# Designing a minibinder against a phage gp6-like head-tail connector protein

The target is a phage gp6-like head-tail connector protein from Sphingomonadaceae.

Target sequence: MSGASETRALEPGAPALTLDEARDWLRITTPHDDAVIAALVRAASDMCEAFIGQYLVERVCRSVVAADGRWQRLGAAPVRSITAAEAIARDGTASALTDDAFERDIAADGEGWVRFAGGAAVRLSVDYRAGLAVEASGLPEALRQGLLRFVAHLYGTRDGGESAPPAAVIALWRPWRRMRL

Starting binder sequence: MEEILKFLKENGNKVFRVEVDGKEFFVILQPLINSDGKPYVKFQASSDDDDEVSPETIKKAIEKAIKKLKSE

Co-folded model of the target and the binder:
Amino acid sequence: MSGASETRALEPGAPALTLDEARDWLRITTPHDDAVIAALVRAASDMCEAFIGQYLVERVCRSVVAADGRWQRLGAAPVRSITAAEAIARDGTASALTDDAFERDIAADGEGWVRFAGGAAVRLSVDYRAGLAVEASGLPEALRQGLLRFVAHLYGTRDGGESAPPAAVIALWRPWRRMRL
Amino acid sequence: MEEILKFLKENGNKVFRVEVDGKEFFVILQPLINSDGKPYVKFQASSDDDDEVSPETIKKAIEKAIKKLKSE
């Protein structure tokens, strides 16, 4: 029902596991495969984030929402801080807003909300930080255990192009899954 | 396939939500390296439900995600 909105991370976020942790889990003792293992950690992190609908390690995000005077939800979660906004006119002209010029709220469940109307603006571009933890060591242990098991899964199935995450991994991640309507 | 790999290297991993047989799936496409050291695209599909999902249904979900990618 609401107008189009766009959300993206402006940076990929720090890895959710260290190379040492992943190597130890895989029982690999040399740095020969570090690039492969790093790619597997990124792949596992991306899959986890896609499944739970939340970013793991905090990163800068941008959402573009309607500037129609109604509360608009930011697309990434959980929102930790809302740092800047620009009003965008129909012709694409962007104007930075001061903190007093728009309304913002971060709900207890981590949903971020903004509201603005004014002048010729049709959209609002919002910069914010979102993620479950500021660093990998602060992530819930169940999520980290699922990430380790999924890295092992990806390593063991690297010759197949299609798969599904193991049920045990999904069970470990499910408590953090957000329902999005 | 080489087209999808190039796209993912340039744009990052892609996630699509698709519906198959009344169930919603998400599909993530990722560039990885196989045991021969060659890059390939890994397709991972998962349902929102706890139910076991057949390999055929997984393939349908992946096919729909590829179709969405090509329409972008």
């Amino acid at each position: 029902m609401s107008g189009a909105s766009e959300t993206r991370a402006l940076e990929p976020g720090a890895p959710a596991l260290t190379l040492d942790e992943a190597r130890d889990w895989l029982r690999i003792t040399t740095p020969h495969d570090d690039a492969v293992i790093a790619a597997l950690v990124r792949a596992a992190s991306d899959m986890c984030e896609a499944f739970i609908g939340q970013y793991l390690v905090e990163r800068v995000c941008r959402s573009v929402v309607a500037a129609d005077g109604r509360w608009q939800r930011l697309g990434a979660a959980p929102v930790r801080s809302i740092t800047a906004a620009e009003a965008i006119a129909r012709d694409g002209t962007a104007s930075a807003l001061t903190d007093d010029a728009f309304e913002r709220d971060i709900a207890a469940d981590g949903e971020g909300w903004v509201r603005f109307a004014g002048g010729a603006a049709v959209r609002l571009s919002v910069d914010y930080r979102a993620g479950l933890a500021v660093e990998a060591s602060g992530l819930p242990e169940a999520l980290r255990q699922g990430l380790l098991r999924f890295v092992a899964h990806l390593y063991g199935t690297r010759d197949g192009g299609e798969s599904a995450p193991p049920a045990a991994v999904i069970a470990l991640w499910r408590p953090w899954r957000r329902m999005r309507l | 396939m080489e087209e999808i790999l190039k796209f993912l290297k340039e744009n990052g991993n892609k996630v699509f939500r698709v519906e198959v047989d009344g169930k919603e799936f998400f599909v993530i496409l990722q560039p990885l390296i196989n045991s021969d050291g060659k890059p390939y695209v890994k397709f991972q599909a998962s349902s929102d439900d706890d139910d076991e999902v057949s390999p055929e249904t997984i393939k349908k979900a992946i096919e729909k995600a590829i179709k969405k990618l090509k329409s972008e």

All structures and binding effects here are model predictions, and none is an experimental finding.

## T57->V

In what direction, if any, would T57->V move binding to the target?

Result: Neither way; predicted binding stays about level. Position 57, in the binder's second helix, makes no lasting contact with the target as either threonine or valine. The starting design remains the parent, the best design so far, on which each variant is built.

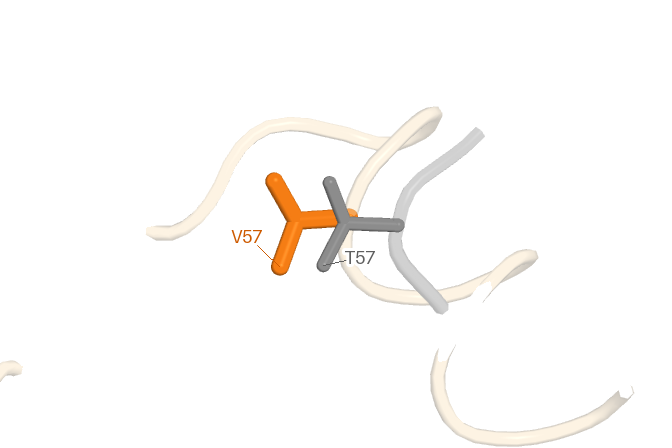
T57->V, with the old side chain gray and the new one orange; target residues, blue in these close-ups, are too distant to appear. The close-ups each come from a single predicted structure, whose polar contacts are dashed; some don't hold up in repeat predictions, and the text doesn't count them.

## P55->E

If P55->E were adopted, would it be worth keeping?

Result: Not especially; predicted binding barely changes. This position is also in the second helix, and neither proline nor glutamate engages the target steadily. The parent is unchanged.

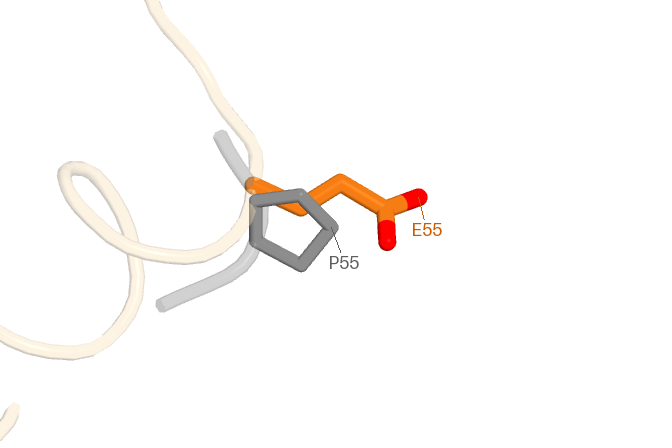
P55->E, with no target residue near enough to draw.

## I28->L

Is I28->L likely to harm binding?

Result: No, it is predicted to be neutral. On the binder's second strand, isoleucine rests against target D46 and M47, while leucine touches only M47. Contacts elsewhere are both gained and lost, which may even out. The edit is not adopted here.

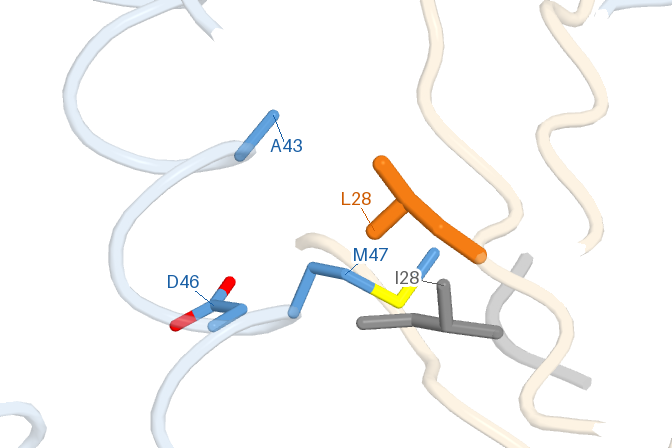
I28->L beside target A43, D46 and M47.

## N13->P and S47->V

Briefly, what do N13->P and S47->V together do to binding?

Result: They impair it in the prediction. Both sit in binder loops, where N13 hydrogen-bonds to target D46 and S47 grazes target F51. The variant has no reliable docked position, and neither edit can be blamed individually. The parent stays.

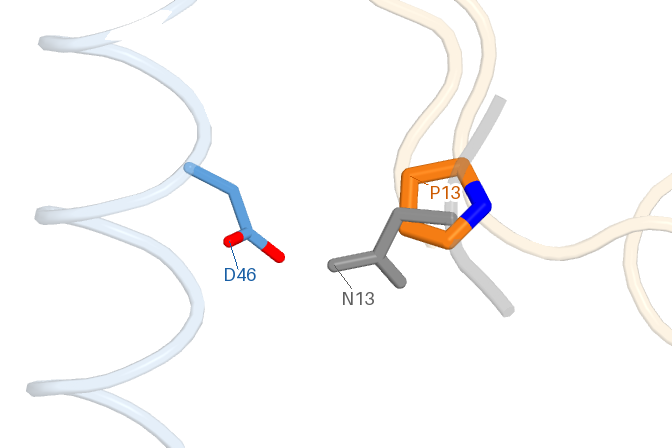
N13->P near target D46.

## N13->P and I28->L

Do N13->P and I28->L together affect how the binder binds?

Result: They seem to: predicted binding improves greatly. P13 gives up the hydrogen bond to target D46 and lies against D46, M47 and A50. L28 now contacts target M47 and F150, and binder V15 reaches target F51.

Nonpolar packing appears to suit this patch better than the polar bond did. Leucine alone was neutral, so proline makes a difference, though it may need leucine alongside it. This variant becomes the parent.

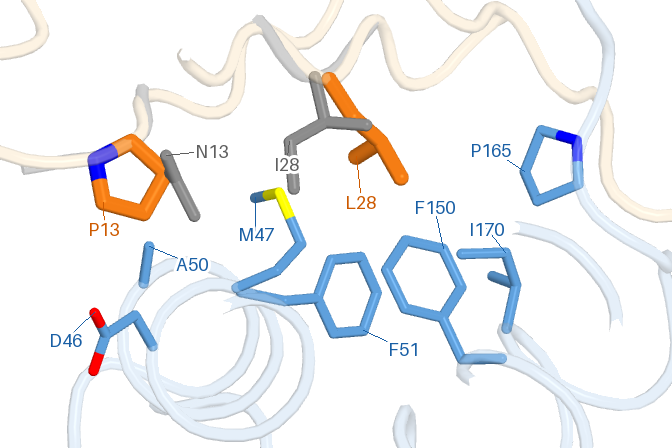
N13->P and I28->L among target D46, M47, A50, F51 and F150.

## K42->L

Does K42->L reduce binding to the target?

Result: Yes, predicted binding falls sharply. From the binder's third strand, K42 hydrogen-bonds to target T157 and S163 and to the backbone of T157 and G160. Leucine's side chain cannot make such bonds, which probably explains why no convincing complex emerges. K42 is retained.

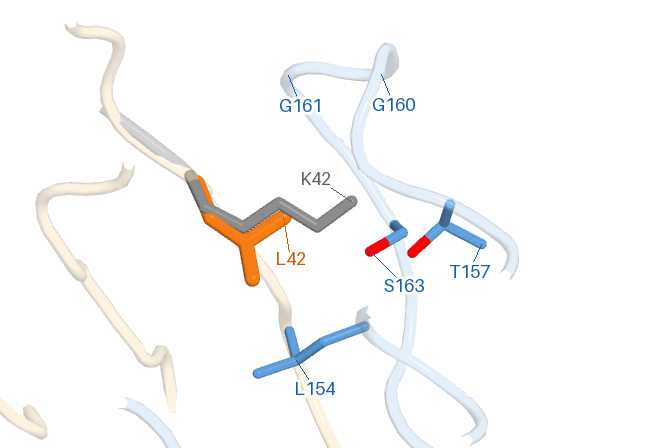
K42->L in the parent's pose, near target T157, G160 and S163.

## L29->Y

Which way, if any, would L29->Y move binding?

Result: Steeply downward in the model, which cannot place the variant with confidence. L29, on the second strand, only brushes target M47, so its contacts do not explain the loss. The larger ring might disturb the binder's own packing. Leucine stays.

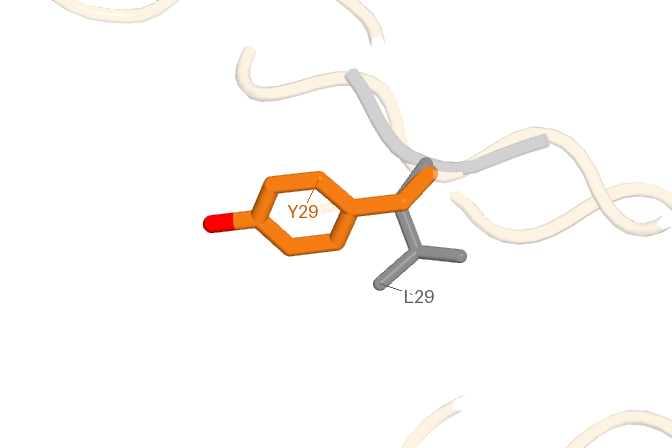
L29->Y in the parent's pose, with no target residue close enough to show.

## V41->A and Q44->Y

Would V41->A and Q44->Y be worth keeping as a pair?

Result: No, predicted binding declines severely. Both are on the third strand. V41 has only a glancing contact with target G161, whereas Q44 fits against target F150, S163 and P165 and hydrogen-bonds to H153. No dependable pose is found. Tyrosine may crowd that site, or alanine may loosen the fold, but the pair cannot tell us which. Both edits are dropped.

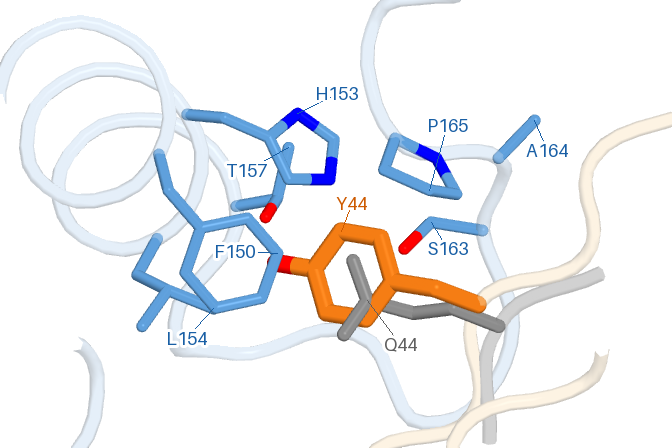
Q44->Y in the parent's pose, among target F150, H153, S163 and P165.

## P13->G

Is P13->G likely to be harmful?

Result: Yes, very harmful according to the prediction. Glycine removes the ring that rests on target D46, M47 and A50 and makes the binder's loop more flexible. Either effect could explain why the docking becomes uncertain. The parent keeps P13.

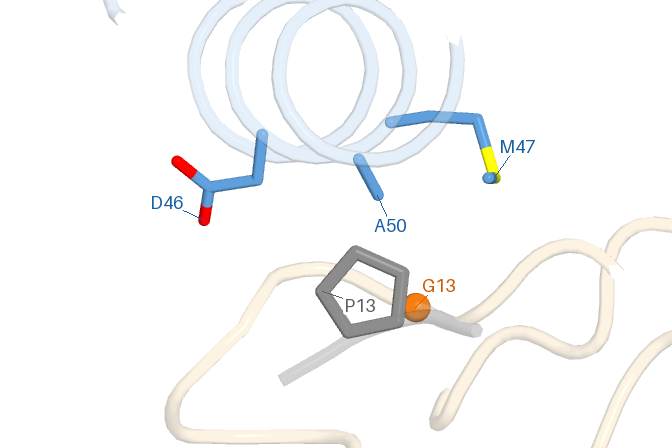
P13->G in the parent's pose, beside target D46, M47 and A50.

## Y40->V

In brief, what does Y40->V do to binding?

Result: It greatly impairs predicted binding. Y40, on the third strand, lies against target R158 and G161 and hydrogen-bonds to the backbone of R158 and G160. Valine has neither the reach nor the hydroxyl, plausibly why the variant finds no settled position. Tyrosine stays.

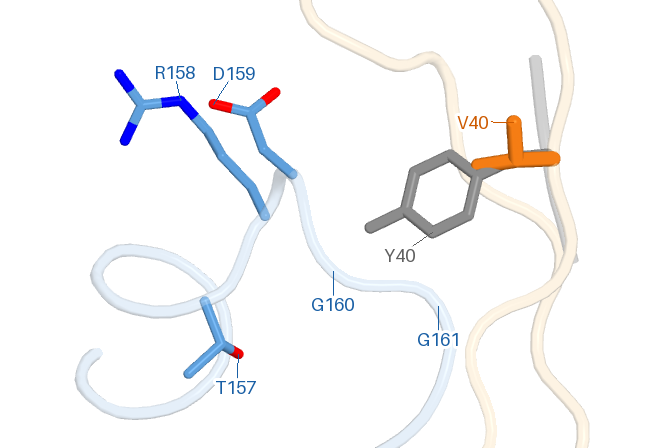
Y40->V in the parent's pose, by the target loop from R158 to G161.

## I62->F

Does I62->F affect how the binder binds?

Result: It seems to: predicted binding weakens drastically. I62, in the second helix, touches target E162. With phenylalanine there is no trustworthy pose, perhaps because the ring is too bulky between the helix and the target loop. The edit is discarded.

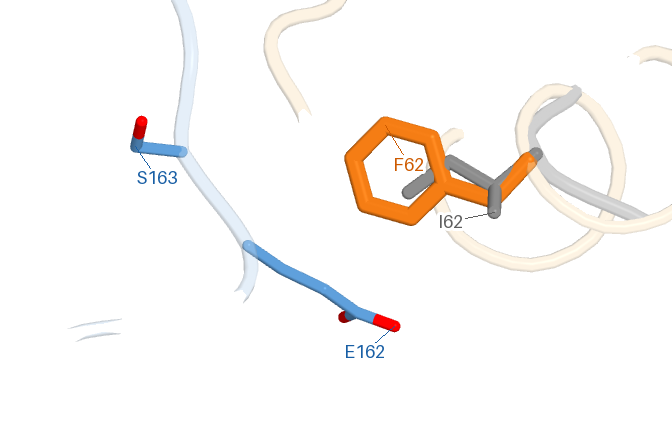
I62->F in the parent's pose, near target E162 and S163.

## P13->I

Does P13->I reduce binding?

Result: Yes, by a wide margin in the prediction. Isoleucine could offer nonpolar surface to target D46, M47 and A50, as proline does, yet no credible complex forms. Since glycine also fares poorly, the binder's loop probably depends on proline's particular shape and backbone restraint. The parent stands.

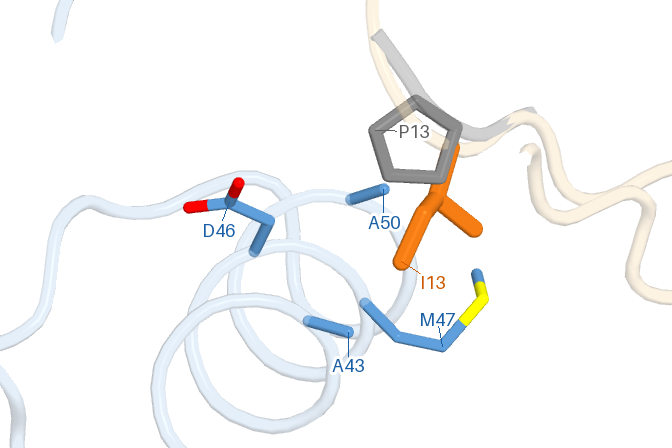
P13->I in the parent's pose, facing target A43, D46, M47 and A50.

## S46->M

In what direction, if any, would S46->M move binding?

Result: Upward; predicted binding improves. On the binder's third strand, serine touches only target P165. Methionine keeps that contact and adds target M47, F51, F150, I170 and W173, so its long, flexible side chain appears to fill a hydrophobic pocket.

The pose also shifts. Binder P13 leaves target D46 and M47 for R42 and A43, and binder V15 trades target F51 for D46. This variant is the new parent.

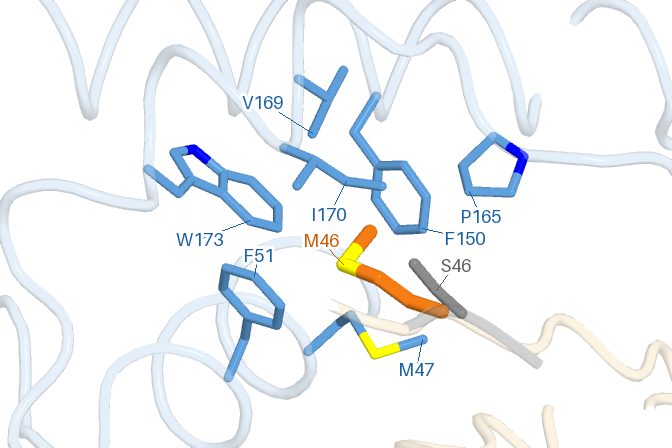
S46->M among target M47, F51, F150, P165, I170 and W173.

## V15->L

If V15->L were adopted, would it be worth keeping?

Result: No, predicted binding drops a long way. V15, on the first strand, sits against D46, M47 and A50 of a target helix. The leucine variant cannot be docked reliably, suggesting there is little room for a longer side chain. Valine is kept.

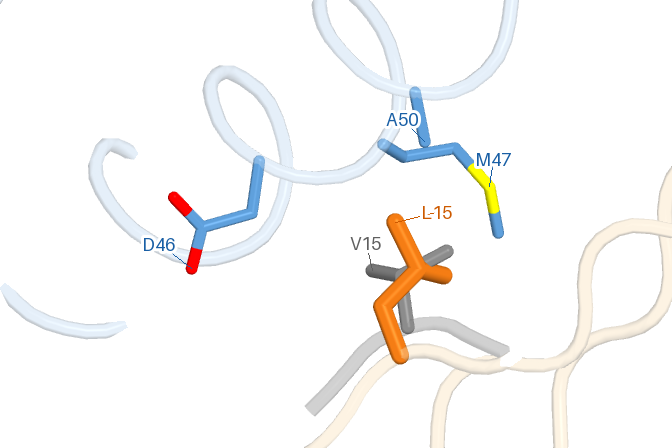
V15->L against target D46, M47 and A50.

## Q44->K and I62->F

Are Q44->K and I62->F together likely to harm binding?

Result: Yes, the predicted harm is large, and the pose is left in doubt. In this parent, Q44 contacts target F150, L154 and P165 and hydrogen-bonds to H153 and the S163 backbone, while I62 touches target E162. Lysine would put a charge into a partly nonpolar site. However, I62->F alone was very damaging in the previous parent, so lysine's share is unknown. Neither edit is carried forward.

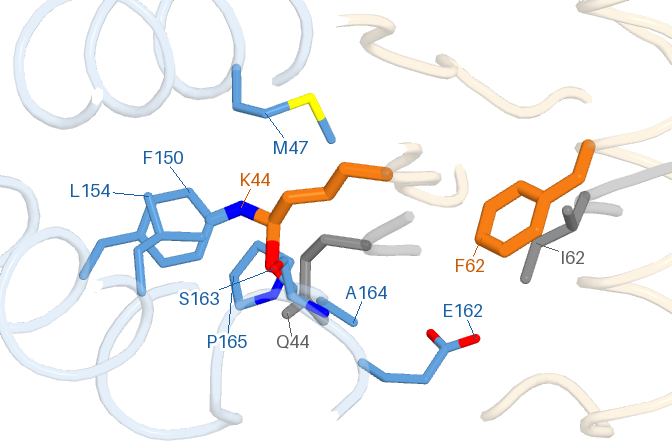
Q44->K and I62->F near target F150, L154, E162, S163 and P165.

## L28->Y

Briefly, what does L28->Y do to binding?

Result: It badly impairs predicted binding. L28 now rests on target A43 and L154. Tyrosine keeps A43, loses L154, touches D46 and M47, and hydrogen-bonds to D46. Meanwhile binder V15 loses target D46 and M47, and binder P13 loses target A43. The ring seems to displace its neighbors, at a cost the new hydrogen bond does not repay. L28 stays.

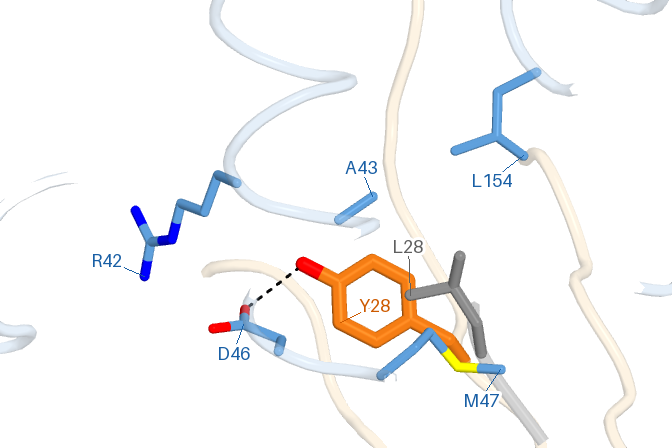
L28->Y among target A43, D46, M47 and L154.

## Q30->V

Does Q30->V affect how the binder binds?

Result: It seems to: predicted binding improves. On the second strand, Q30 touches target A43 and hydrogen-bonds to the backbone of A39. Valine keeps only the A43 contact, but binder L28 gains target F150, binder L32 moves from target R158 to L40, and binder I58 meets target E162. A compact, strand-favoring side chain may let the sheet settle closer to the target helix. The edit is kept.

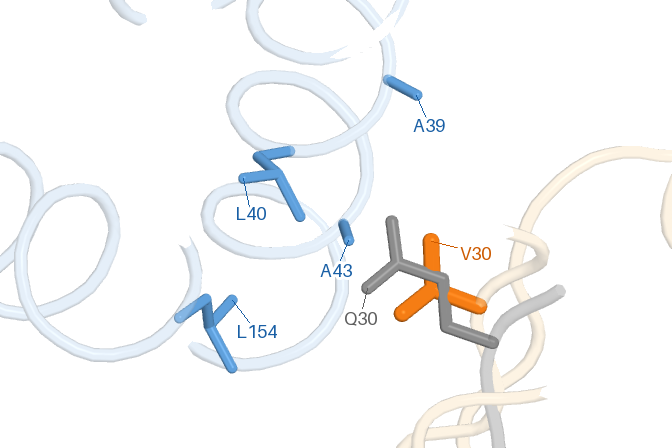
Q30->V near target A39, L40 and A43.

## The resulting design

The best design carries N13->P, I28->L, Q30->V and S46->M. It is predicted to bind far better than the starting design, with a confidently modelled interface.

Final binder sequence: MEEILKFLKENGPKVFRVEVDGKEFFVLLVPLINSDGKPYVKFQAMSDDDDEVSPETIKKAIEKAIKKLKSE

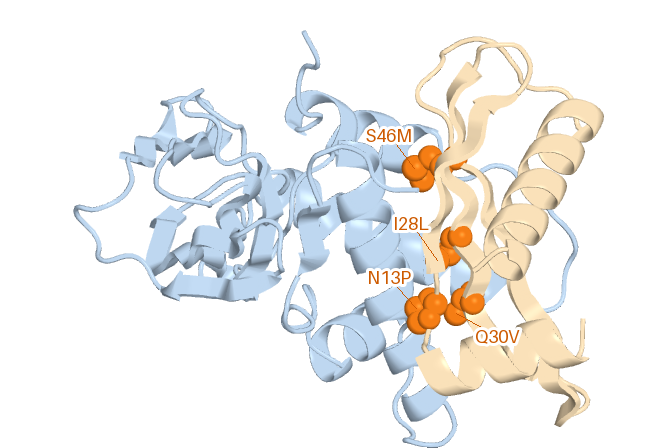
The final complex, with the target pale blue, the binder pale orange and the side chains changed from the start as orange spheres.

## What this target wants from a binder

The predictions favor closely fitted nonpolar side chains along the target helix that bears A43, M47 and A50. On the binder, that means proline at 13, valine at 15 and 30, and leucine at 28, with F26 and L32 extending the contact. Binder position 46 favors methionine over serine, apparently because it reaches into the pocket lined by target M47, F51, F150, P165, I170 and W173.

Around the target's H153 to S163 stretch, the predictions favor side chains that can hydrogen-bond. Binder Y40 bonds to the R158 backbone, K42 to T157, and Q44 to H153 and the S163 backbone, although Q44 was never changed alone. Binder E24, D48 and D50 form salt bridges with target R174 or R177, but their importance is untested.

The predictions argue against a longer side chain at binder position 15, aromatic replacements at 28, 29 or 62, glycine or isoleucine at 13, and aliphatic replacements for Y40 or K42. The edits at 55 and 57, which make no steady contact with the target, bring no predicted benefit.